Target, a SEFIR domain-containing protein from Hexacorallia: MADKTTLLLFTKDQEENAEKLRTVLESEGEVFVLDLADIAIRGLSLKDEIRTGCDCTVLICSSEATRLINEEESYVFVTKGGQEVNFDGKVISNVLKEDDGKLRRKIIPVSFVELPSVLHGAGTRRKDRQSAISFEINQGEVTEVMLEGDILQSLIDAIKTVYK

Starting nanobody, numbered sequentially along the chain: QVQLVESGGGMVQPGGSLRLSCAASGFTIRLPLMSWVRRAPGKGPEWVSYIRSRNGRTDYADSVKGRFTISRDNAKNTLYLQMNSLKPEDTALYYCARNLRNRPRDDIDIWGQGTQVTVSS

Predicted complex (target, then binder):
């Protein structure tokens, strides 16, 4: 009914995976997506967008993203489109902690690699298991399995559940 | 400065065509979702069309689908609306808009000044 927006967060090393995921979310999930480049060109606050501006956050977890969040460190990089952005691990870490974890329900961790077990603040996405949705990588490329089937539908369902 | 400037409006007979342009400055037009919104006399704003961030997928209001085409030229940093088979009901002030959170409706952070389209005999 009302249109909703999902914030997509990733570090440079995951940019190509993020672009593939975005394309599928926008087409098959009918999801509108905001990312760090969108935040930068508008001068928005990452904190405010995670807390209230966007309806859901999908965090692409990787060793680098996890390190930046746990160590509360910023990482500035230039996107493929030439926009300078900041993956601010301190802001993300603080949001995950501030609301007794209530904001965790709005944050869905996703991994194209093995999810580090120590990513705190991630909430239950389905059933009674605490896990990230995983995509498989074959020889450094995202396989068609990662872009279709039950794994993609599970992510779409989790996003739509958060929207409610 | 961030700015959107529309042009290309005018008077046209029913069945005619017009092409609206929207020149963007201060940001790269490919990055955000961009919209056309129109305001007919005595009515509130009506969404006409959008083009998605980056991948360029488009959507249209049912009333204009098949007749209007949204596009952008990234080299010229310009958004377009090609309007064919125009009807008197298309008479309105047409606005170019940048959507704040990449969704088409209430989430607009930058508007152009608008360009008038009048379809009449």
């Amino acid at each position: 009914m009302a249109d909703k927006t999902t914030l997509l967060l990733f570090t440079k090393d995951q940019e190509e995976n993020a672009e593939k995921l975005r394309t599928v979310l926008e087409s098959e999930g009918e999801v509108f997506v905001l990312d760090l480049a969108d935040i930068a060109i508008r001068g928005l606050s990452l904190k405010d967008e995670i807390r209230t501006g966007c309806d859901c956050t999908v965090l692409i977890c990787s060793s680098e993203a996890t390190r930046l969040i746990n160590e509360e460190e910023s990482y500035v990089f230039v996107t493929k489109g030439g926009q300078e952005v900041n993956f601010d691990g301190k802001v993300i870490s603080n949001v995950l902690k501030e609301d007794d974890g209530k904001l965790r329900r709005k944050i869905i961790p996703v991994s194209f690699v093995e999810l580090p077990s120590v990513l705190h603040g991630a909430g239950t996405r389905r059933k009674d298991r605490q896990s990230a949705i995983s995509f498989e990588i074959n020889q450094g490329e995202v396989t068609e399995v990662m872009l279709e089937g039950d794994i993609l539908q599970s992510l779409i369902d989790a996003i739509k559940t958060v929207y409610k | 400065q961030v700015q959107l400037v529309e042009s290309g409006g005018g008077m046209v007979q029913p069945g005619g065509s017009l092409r609206l342009s929207c020149a963007a400055s201060g940001f790269t037009i490919r990055l955000p979702l961009m919209s056309w919104v129109r305001r007919a006399p005595g009515k509130g704003p009506e969404w006409v069309s959008y083009i998605r961030s980056r991948n360029g997928r488009t959507d249209y209001a049912d009333s204009v689908k098949g007749r209007f085409t949204i596009s952008r030229d990234n080299a010229k940093n310009t958004l377009y609306l090609q309007m064919n088979s125009l009807k008197p009901e298309d008479t309105a002030l047409y606005y170019c808009a940048r959507n704040l959170r990449n969704r088409p409706r209430d989430d607009i952070d930058i508007w152009g000044q608008g360009t008038q389209v009048t379809v009449s005999s």

All structures and outcomes were computed predictions, with nothing measured in the lab.

## Round 1: positions 103 and 104

In the binder's CDR3, arginine 103 was changed to isoleucine and proline 104 to glycine. Both had rested against target Asp3 and Phe32, and Arg103 also touched target Lys4 and formed a salt bridge with Asp55.

The pair was predicted to weaken binding relative to the starting design, which remained the reference. The variant could not be placed reliably on the target. Losing the salt bridge, loosening the loop, or both may have been responsible.

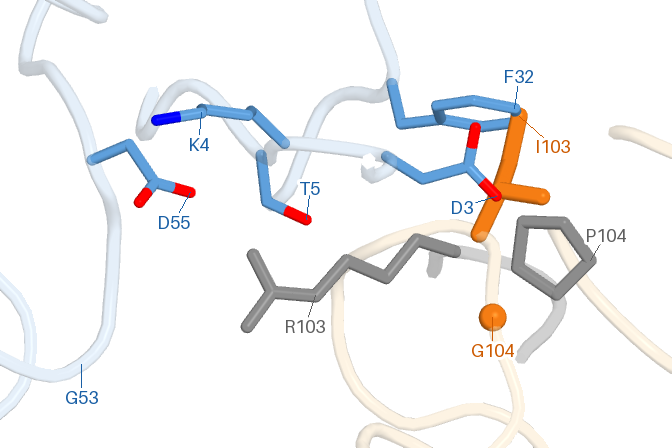
Arginine 103 to isoleucine and proline 104 to glycine, overlaid on the reference pose near target Asp3, Phe32 and Asp55, with old side chains gray, new ones orange and target residues blue. Dashes in these pictures mark polar contacts in a single prediction; some don't hold up in repeat predictions, and the text doesn't count them.

## Round 2: positions 54 and 100

This variant combined arginine 54 to asparagine in CDR2 with leucine 100 to glutamine in CDR3. Arg54 had paired with target Asp35 while lying against the like-charged Arg22. Leu100 had touched target Leu44 and hydrogen bonded through its backbone to Arg42.

The predicted effect was negative. No dependable pose emerged, but an ion pair and a hydrophobic contact were both plausible casualties.

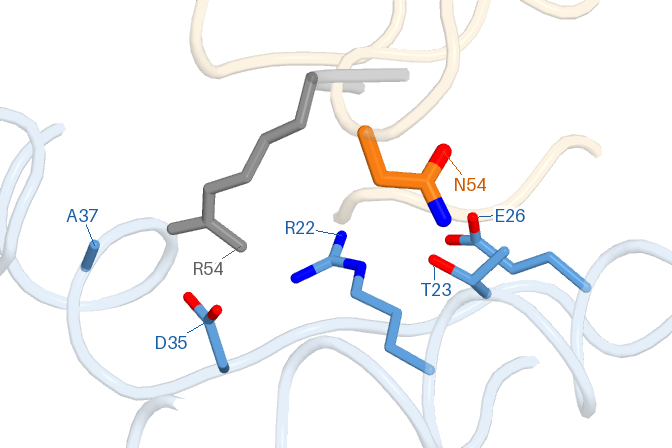
Arginine 54 to asparagine, overlaid on the reference pose near target Arg22 and Asp35.

## Round 3: position 102

The only substitution was asparagine 102 to threonine in CDR3. Asn102 had lain against target Leu34, hydrogen bonding to Asp38, Arg42 and the backbone of Val33.

A predicted loss followed, and the binder's placement became uncertain. Threonine probably could not reproduce the reach and bonding pattern of the amide.

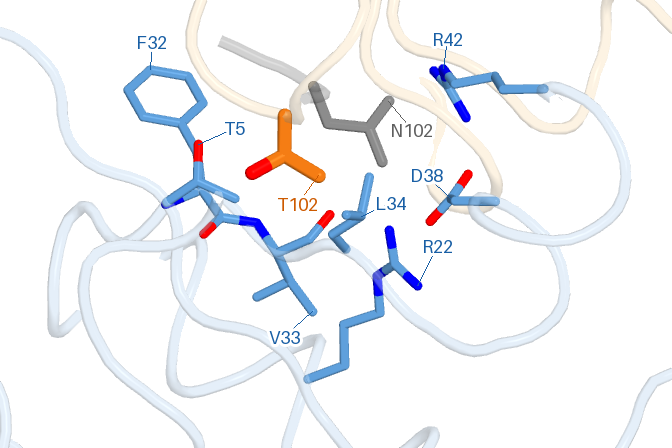
Asparagine 102 to threonine, overlaid on the reference pose near target Val33, Leu34, Asp38 and Arg42.

## Round 4: position 104

Proline 104 was changed to arginine, replacing the CDR3 ring that sat against target Asp3 and Phe32.

This was predicted to weaken binding, and the new contacts could not be assigned. Although an acidic partner was nearby, proline's compact shape and rigidity may have mattered more than a complementary charge.

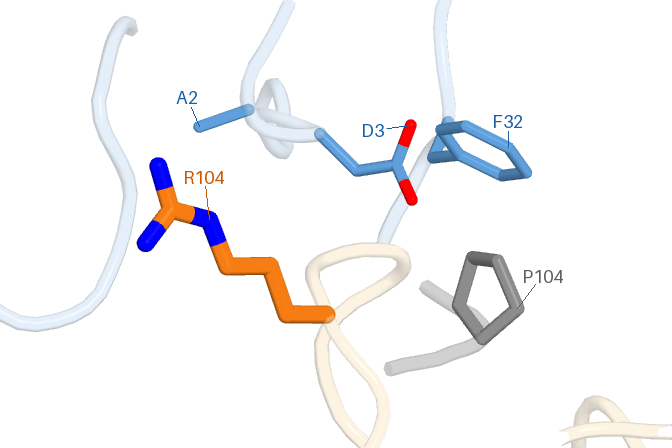
Proline 104 to arginine, overlaid on the reference pose near target Ala2, Asp3 and Phe32.

## Round 5: positions 30 and 31

CDR1 received arginine 30 to serine and leucine 31 to aspartate. Arg30 had made no lasting contact, while Leu31 grazed target Asp38 and Ile41.

The result was a large predicted gain, and this variant became the reference. Ser30 had no stable partner, Asp31 only brushed target Asp38 and Arg42, and binder Ser53 lost its hydrogen bond to target Arg22. These contacts did not explain the gain, though a less positive loop near target Arg42 may have helped.

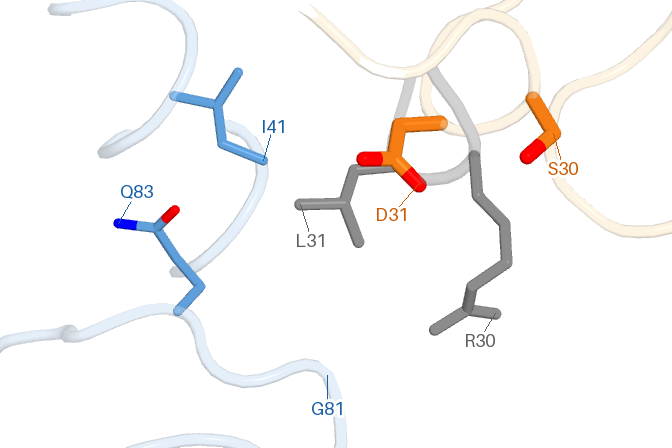
Arginine 30 to serine and leucine 31 to aspartate, with target Ile41, Gly81 and Gln83.

## Round 6: positions 102 and 104

Asparagine 102 to phenylalanine was paired with proline 104 to leucine. In the new reference, Asn102 hydrogen bonded to target Arg42 and the Val33 backbone, and Pro104 still met target Asp3 and Phe32.

The predicted effect was strongly negative, with no trustworthy pose. Phenylalanine's side chain cannot make those hydrogen bonds and leucine lacks proline's backbone constraint, so either could have disrupted CDR3.

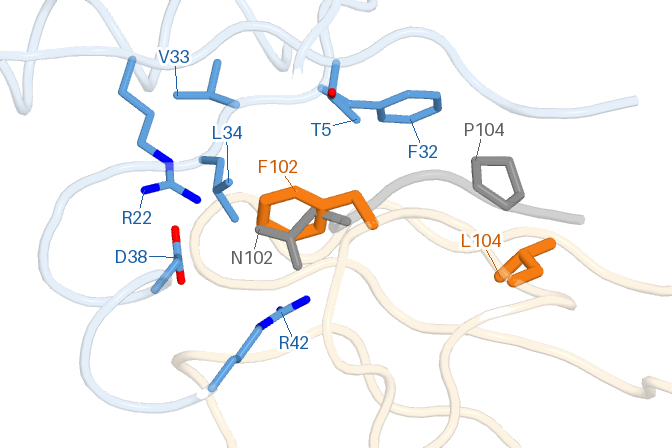
Asparagine 102 to phenylalanine and proline 104 to leucine, with target Phe32, Val33 and Arg42.

## Round 7: positions 101 and 102

Arginine 101 was changed to glutamine and asparagine 102 to aspartate. Arg101 in CDR3 had formed a salt bridge with target Glu49 and hydrogen bonds with Thr5 and Gly53. Asn102 had bonded to target Val33 and Arg42.

Binding was predicted to weaken sharply, and the complex was poorly defined. Glutamine removed the charge facing Glu49, while aspartate removed a side-chain hydrogen bond donor. Both could have contributed.

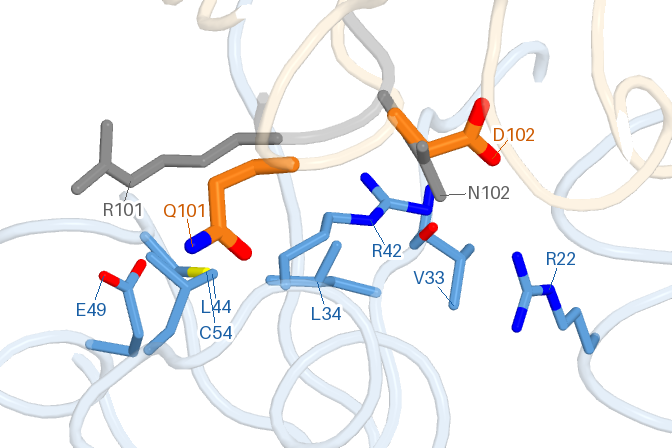
Arginine 101 to glutamine and asparagine 102 to aspartate, overlaid on the reference pose near target Val33, Arg42 and Glu49.

## Round 8: position 52

In CDR2, arginine 52 was changed to isoleucine. Arg52 had leaned on target Glu30 and Phe32 and hydrogen bonded to the backbone of Val31.

The substitution brought a predicted loss. Ile52 kept only the contact with target Phe32, suggesting that arginine's length and polar tip were useful here.

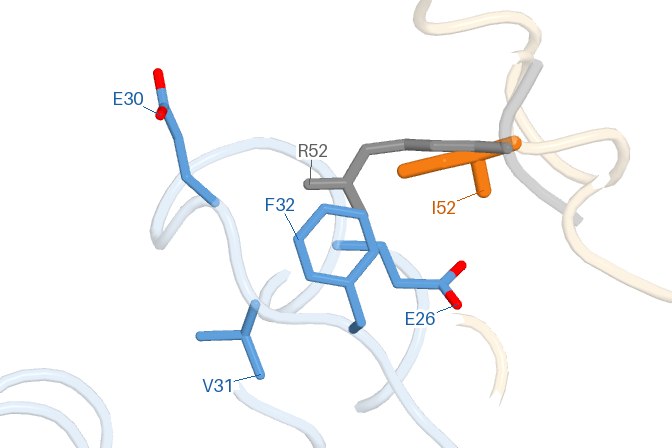
Arginine 52 to isoleucine, with target Glu26, Glu30, Val31 and Phe32.

## Round 9: position 104

Proline 104 to arginine was tried again, now alongside binder Ser30 and Asp31. The proline's partners were still target Asp3 and Phe32.

This time the predicted loss was large, and no reliable arrangement was found. The altered CDR1 apparently did nothing to relieve the preference for proline.

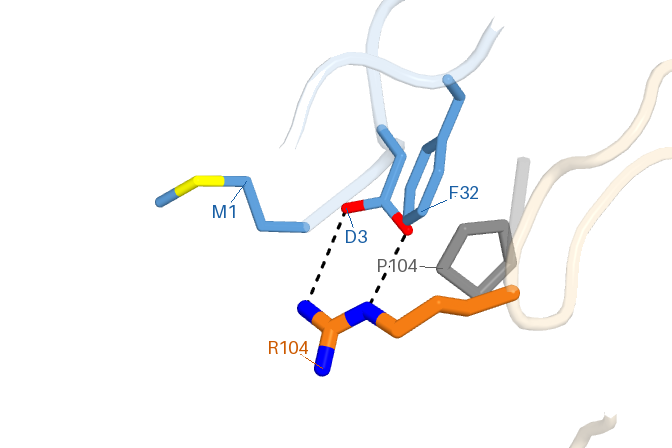
Proline 104 to arginine, with target Met1, Asp3 and Phe32.

## Round 10: position 103

Arginine 103 was changed to tyrosine. Arg103 had stretched along target Asp3, Lys4, Thr5 and Phe32, with a hydrogen bond to Thr5 and a salt bridge to Asp55.

Tyrosine was predicted to weaken binding greatly, leaving the pose unresolved. Like isoleucine in round 1, it offered no positive charge for target Asp55, a likely part of the cost.

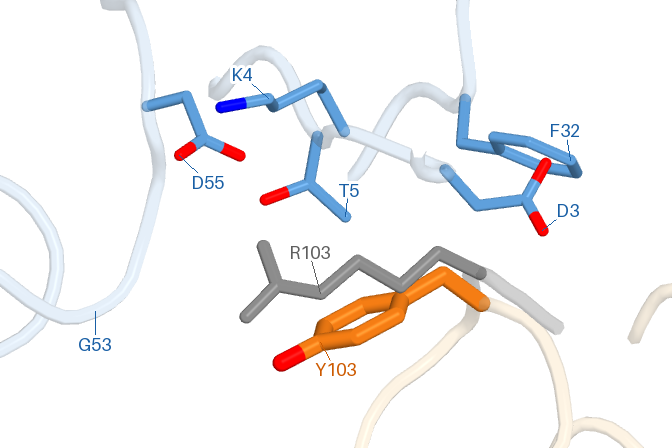
Arginine 103 to tyrosine, with target Asp3, Thr5, Phe32 and Asp55.

## Round 11: position 104

Proline 104, seated against target Asp3 and Phe32, was changed to lysine.

The predicted effect was again strongly negative, and the lysine's contacts were uncertain. Together with the arginine results, this suggested that a long, flexible side chain could not stand in for the ring.

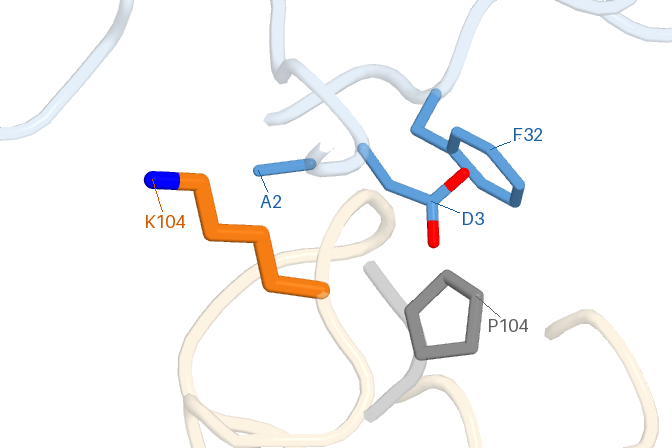
Proline 104 to lysine, overlaid on the reference pose near target Ala2, Asp3 and Phe32.

## Round 12: positions 33 and 57

Leucine 33 to isoleucine in CDR1 accompanied arginine 57 to tyrosine in CDR2. Leu33 had touched target Phe32, whereas Arg57 had no consistent partner in this reference.

Together they gave a large predicted loss. Ile33 still met target Phe32, and Tyr57 found no lasting contact. Elsewhere, binder Arg52 gained contact with target Glu26, and binder Arg105 lost its salt bridge to target Asp3. An indirect shift was possible, but contacts at the substituted positions left the loss unexplained.

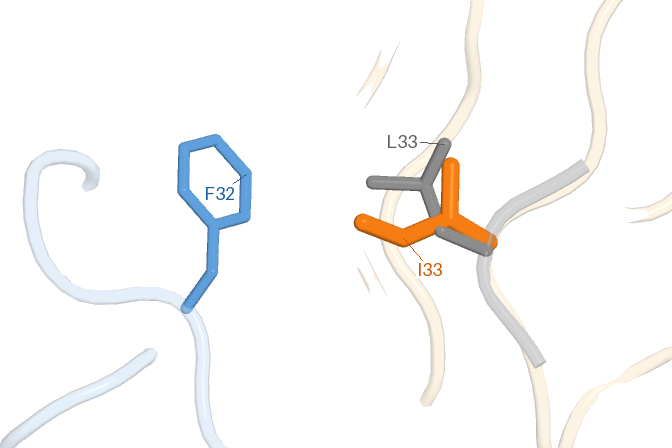
Leucine 33 to isoleucine, with target Phe32.

## Round 13: positions 31 and 32

In CDR1, aspartate 31 was changed to glutamine and proline 32 to phenylalanine. Both had only skimmed target Arg42, with Asp31 also brushing target Asp38.

The pair was predicted to strengthen binding greatly and was carried into the reference. Gln31 settled against target Ile41 and hydrogen bonded through its backbone to Arg42, while binder Phe32 lay against both. In CDR3, Arg101 reached target Leu34 and Arg103 bonded to the target's Asp3 backbone, although Leu100 left target Leu44. Covering Ile41 and the hydrocarbon stem of Arg42 probably helped, but neither substitution was tested alone.

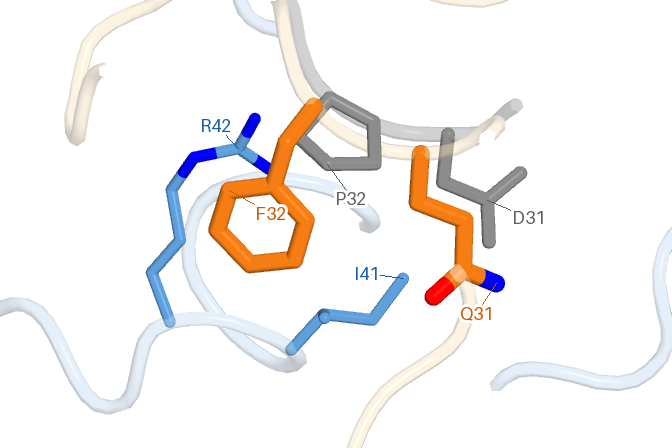
Aspartate 31 to glutamine and proline 32 to phenylalanine, with target Ile41 and Arg42.

## Round 14: position 99

Asparagine 99, a CDR3 residue with no persistent target contact in the reference, was changed to serine.

The predicted effect was positive, making this the new reference. Ser99 only grazed target Arg42, but binder Asn55 gained a hydrogen bond to target Glu26, Leu100 returned to target Leu44, and Arg101 pressed against target Thr5. Binder Arg103 lost its bond to the target's Asp3 backbone. The smaller side chain may have let neighboring residues seat better.

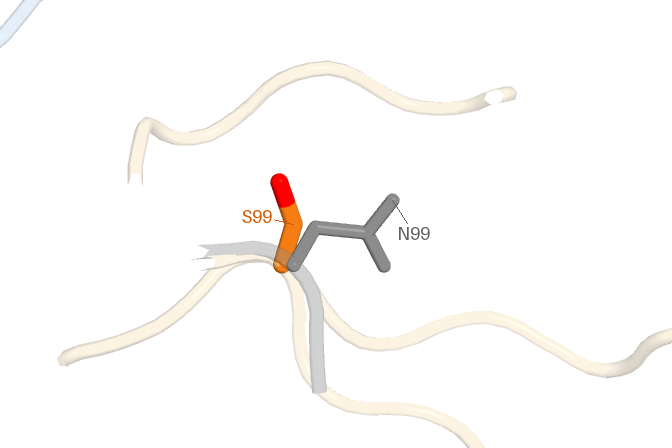
Asparagine 99 to serine, with no target residue close enough to be drawn.

## Round 15: position 105

Arginine 105 in CDR3 was changed to serine. Arg105 had lain against target Asp3, holding it with a salt bridge and a backbone hydrogen bond.

Predicted binding was essentially unchanged, so the reference kept arginine. Ser105 preserved the backbone bond and added a side-chain hydrogen bond to Asp3, perhaps compensating for the salt bridge. Binder Arg57 lost the hydrogen bonds it made in this reference to the backbone of target Glu26 and Ser27.

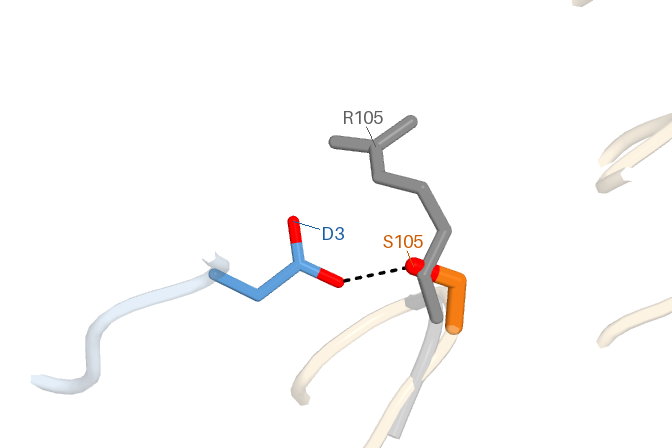
Arginine 105 to serine, with target Asp3.

## The final design

The round 14 variant ranked highest, with a large predicted gain over the start. It carried arginine 30 to serine, leucine 31 to glutamine, proline 32 to phenylalanine and asparagine 99 to serine.

Final sequence: QVQLVESGGGMVQPGGSLRLSCAASGFTISQFLMSWVRRAPGKGPEWVSYIRSRNGRTDYADSVKGRFTISRDNAKNTLYLQMNSLKPEDTALYYCARSLRNRPRDDIDIWGQGTQVTVSS

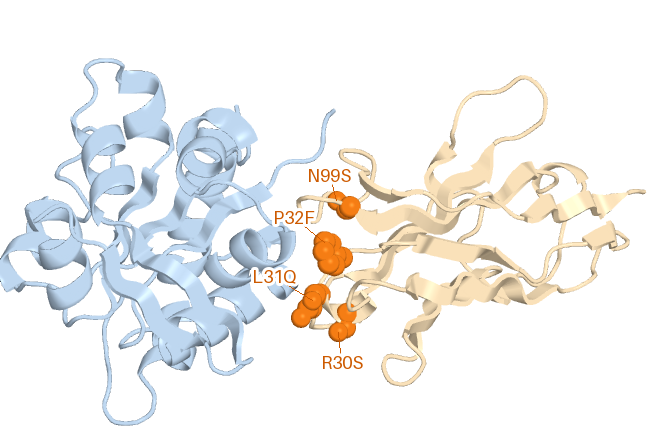
The final complex, with the target pale blue, the binder pale orange and side chains that differ from the start as orange spheres.

## What the predictions favored

The predictions favored an intact CDR3 core. This meant arginines at 101 and 103 for target Glu49 and Asp55, a small amide at 102 for target Val33 and Arg42, and proline at 104 against target Asp3 and Phe32. Single substitutions supported positions 102 to 104. Evidence for binder Arg101, Leu100 and Arg54 came only from contacts and paired changes.

Around that core, the preferred design had glutamine at 31 and an aromatic ring at 32 over target Ile41 and Arg42, with small serines at 30 and 99. Binder Leu33, Tyr50 and Arg52 gathered around target Phe32, with Arg52 also supplying a long hydrogen bond donor. Position 105 accepted arginine or serine.

The predictions argued against replacing Pro104, removing the charge at 103, giving up the amide at 102, putting a short hydrophobic residue at 52, or combining Ile33 with Tyr57. Positive charge near a target acid was not enough in itself, and appeared useful only where the side chain also fitted.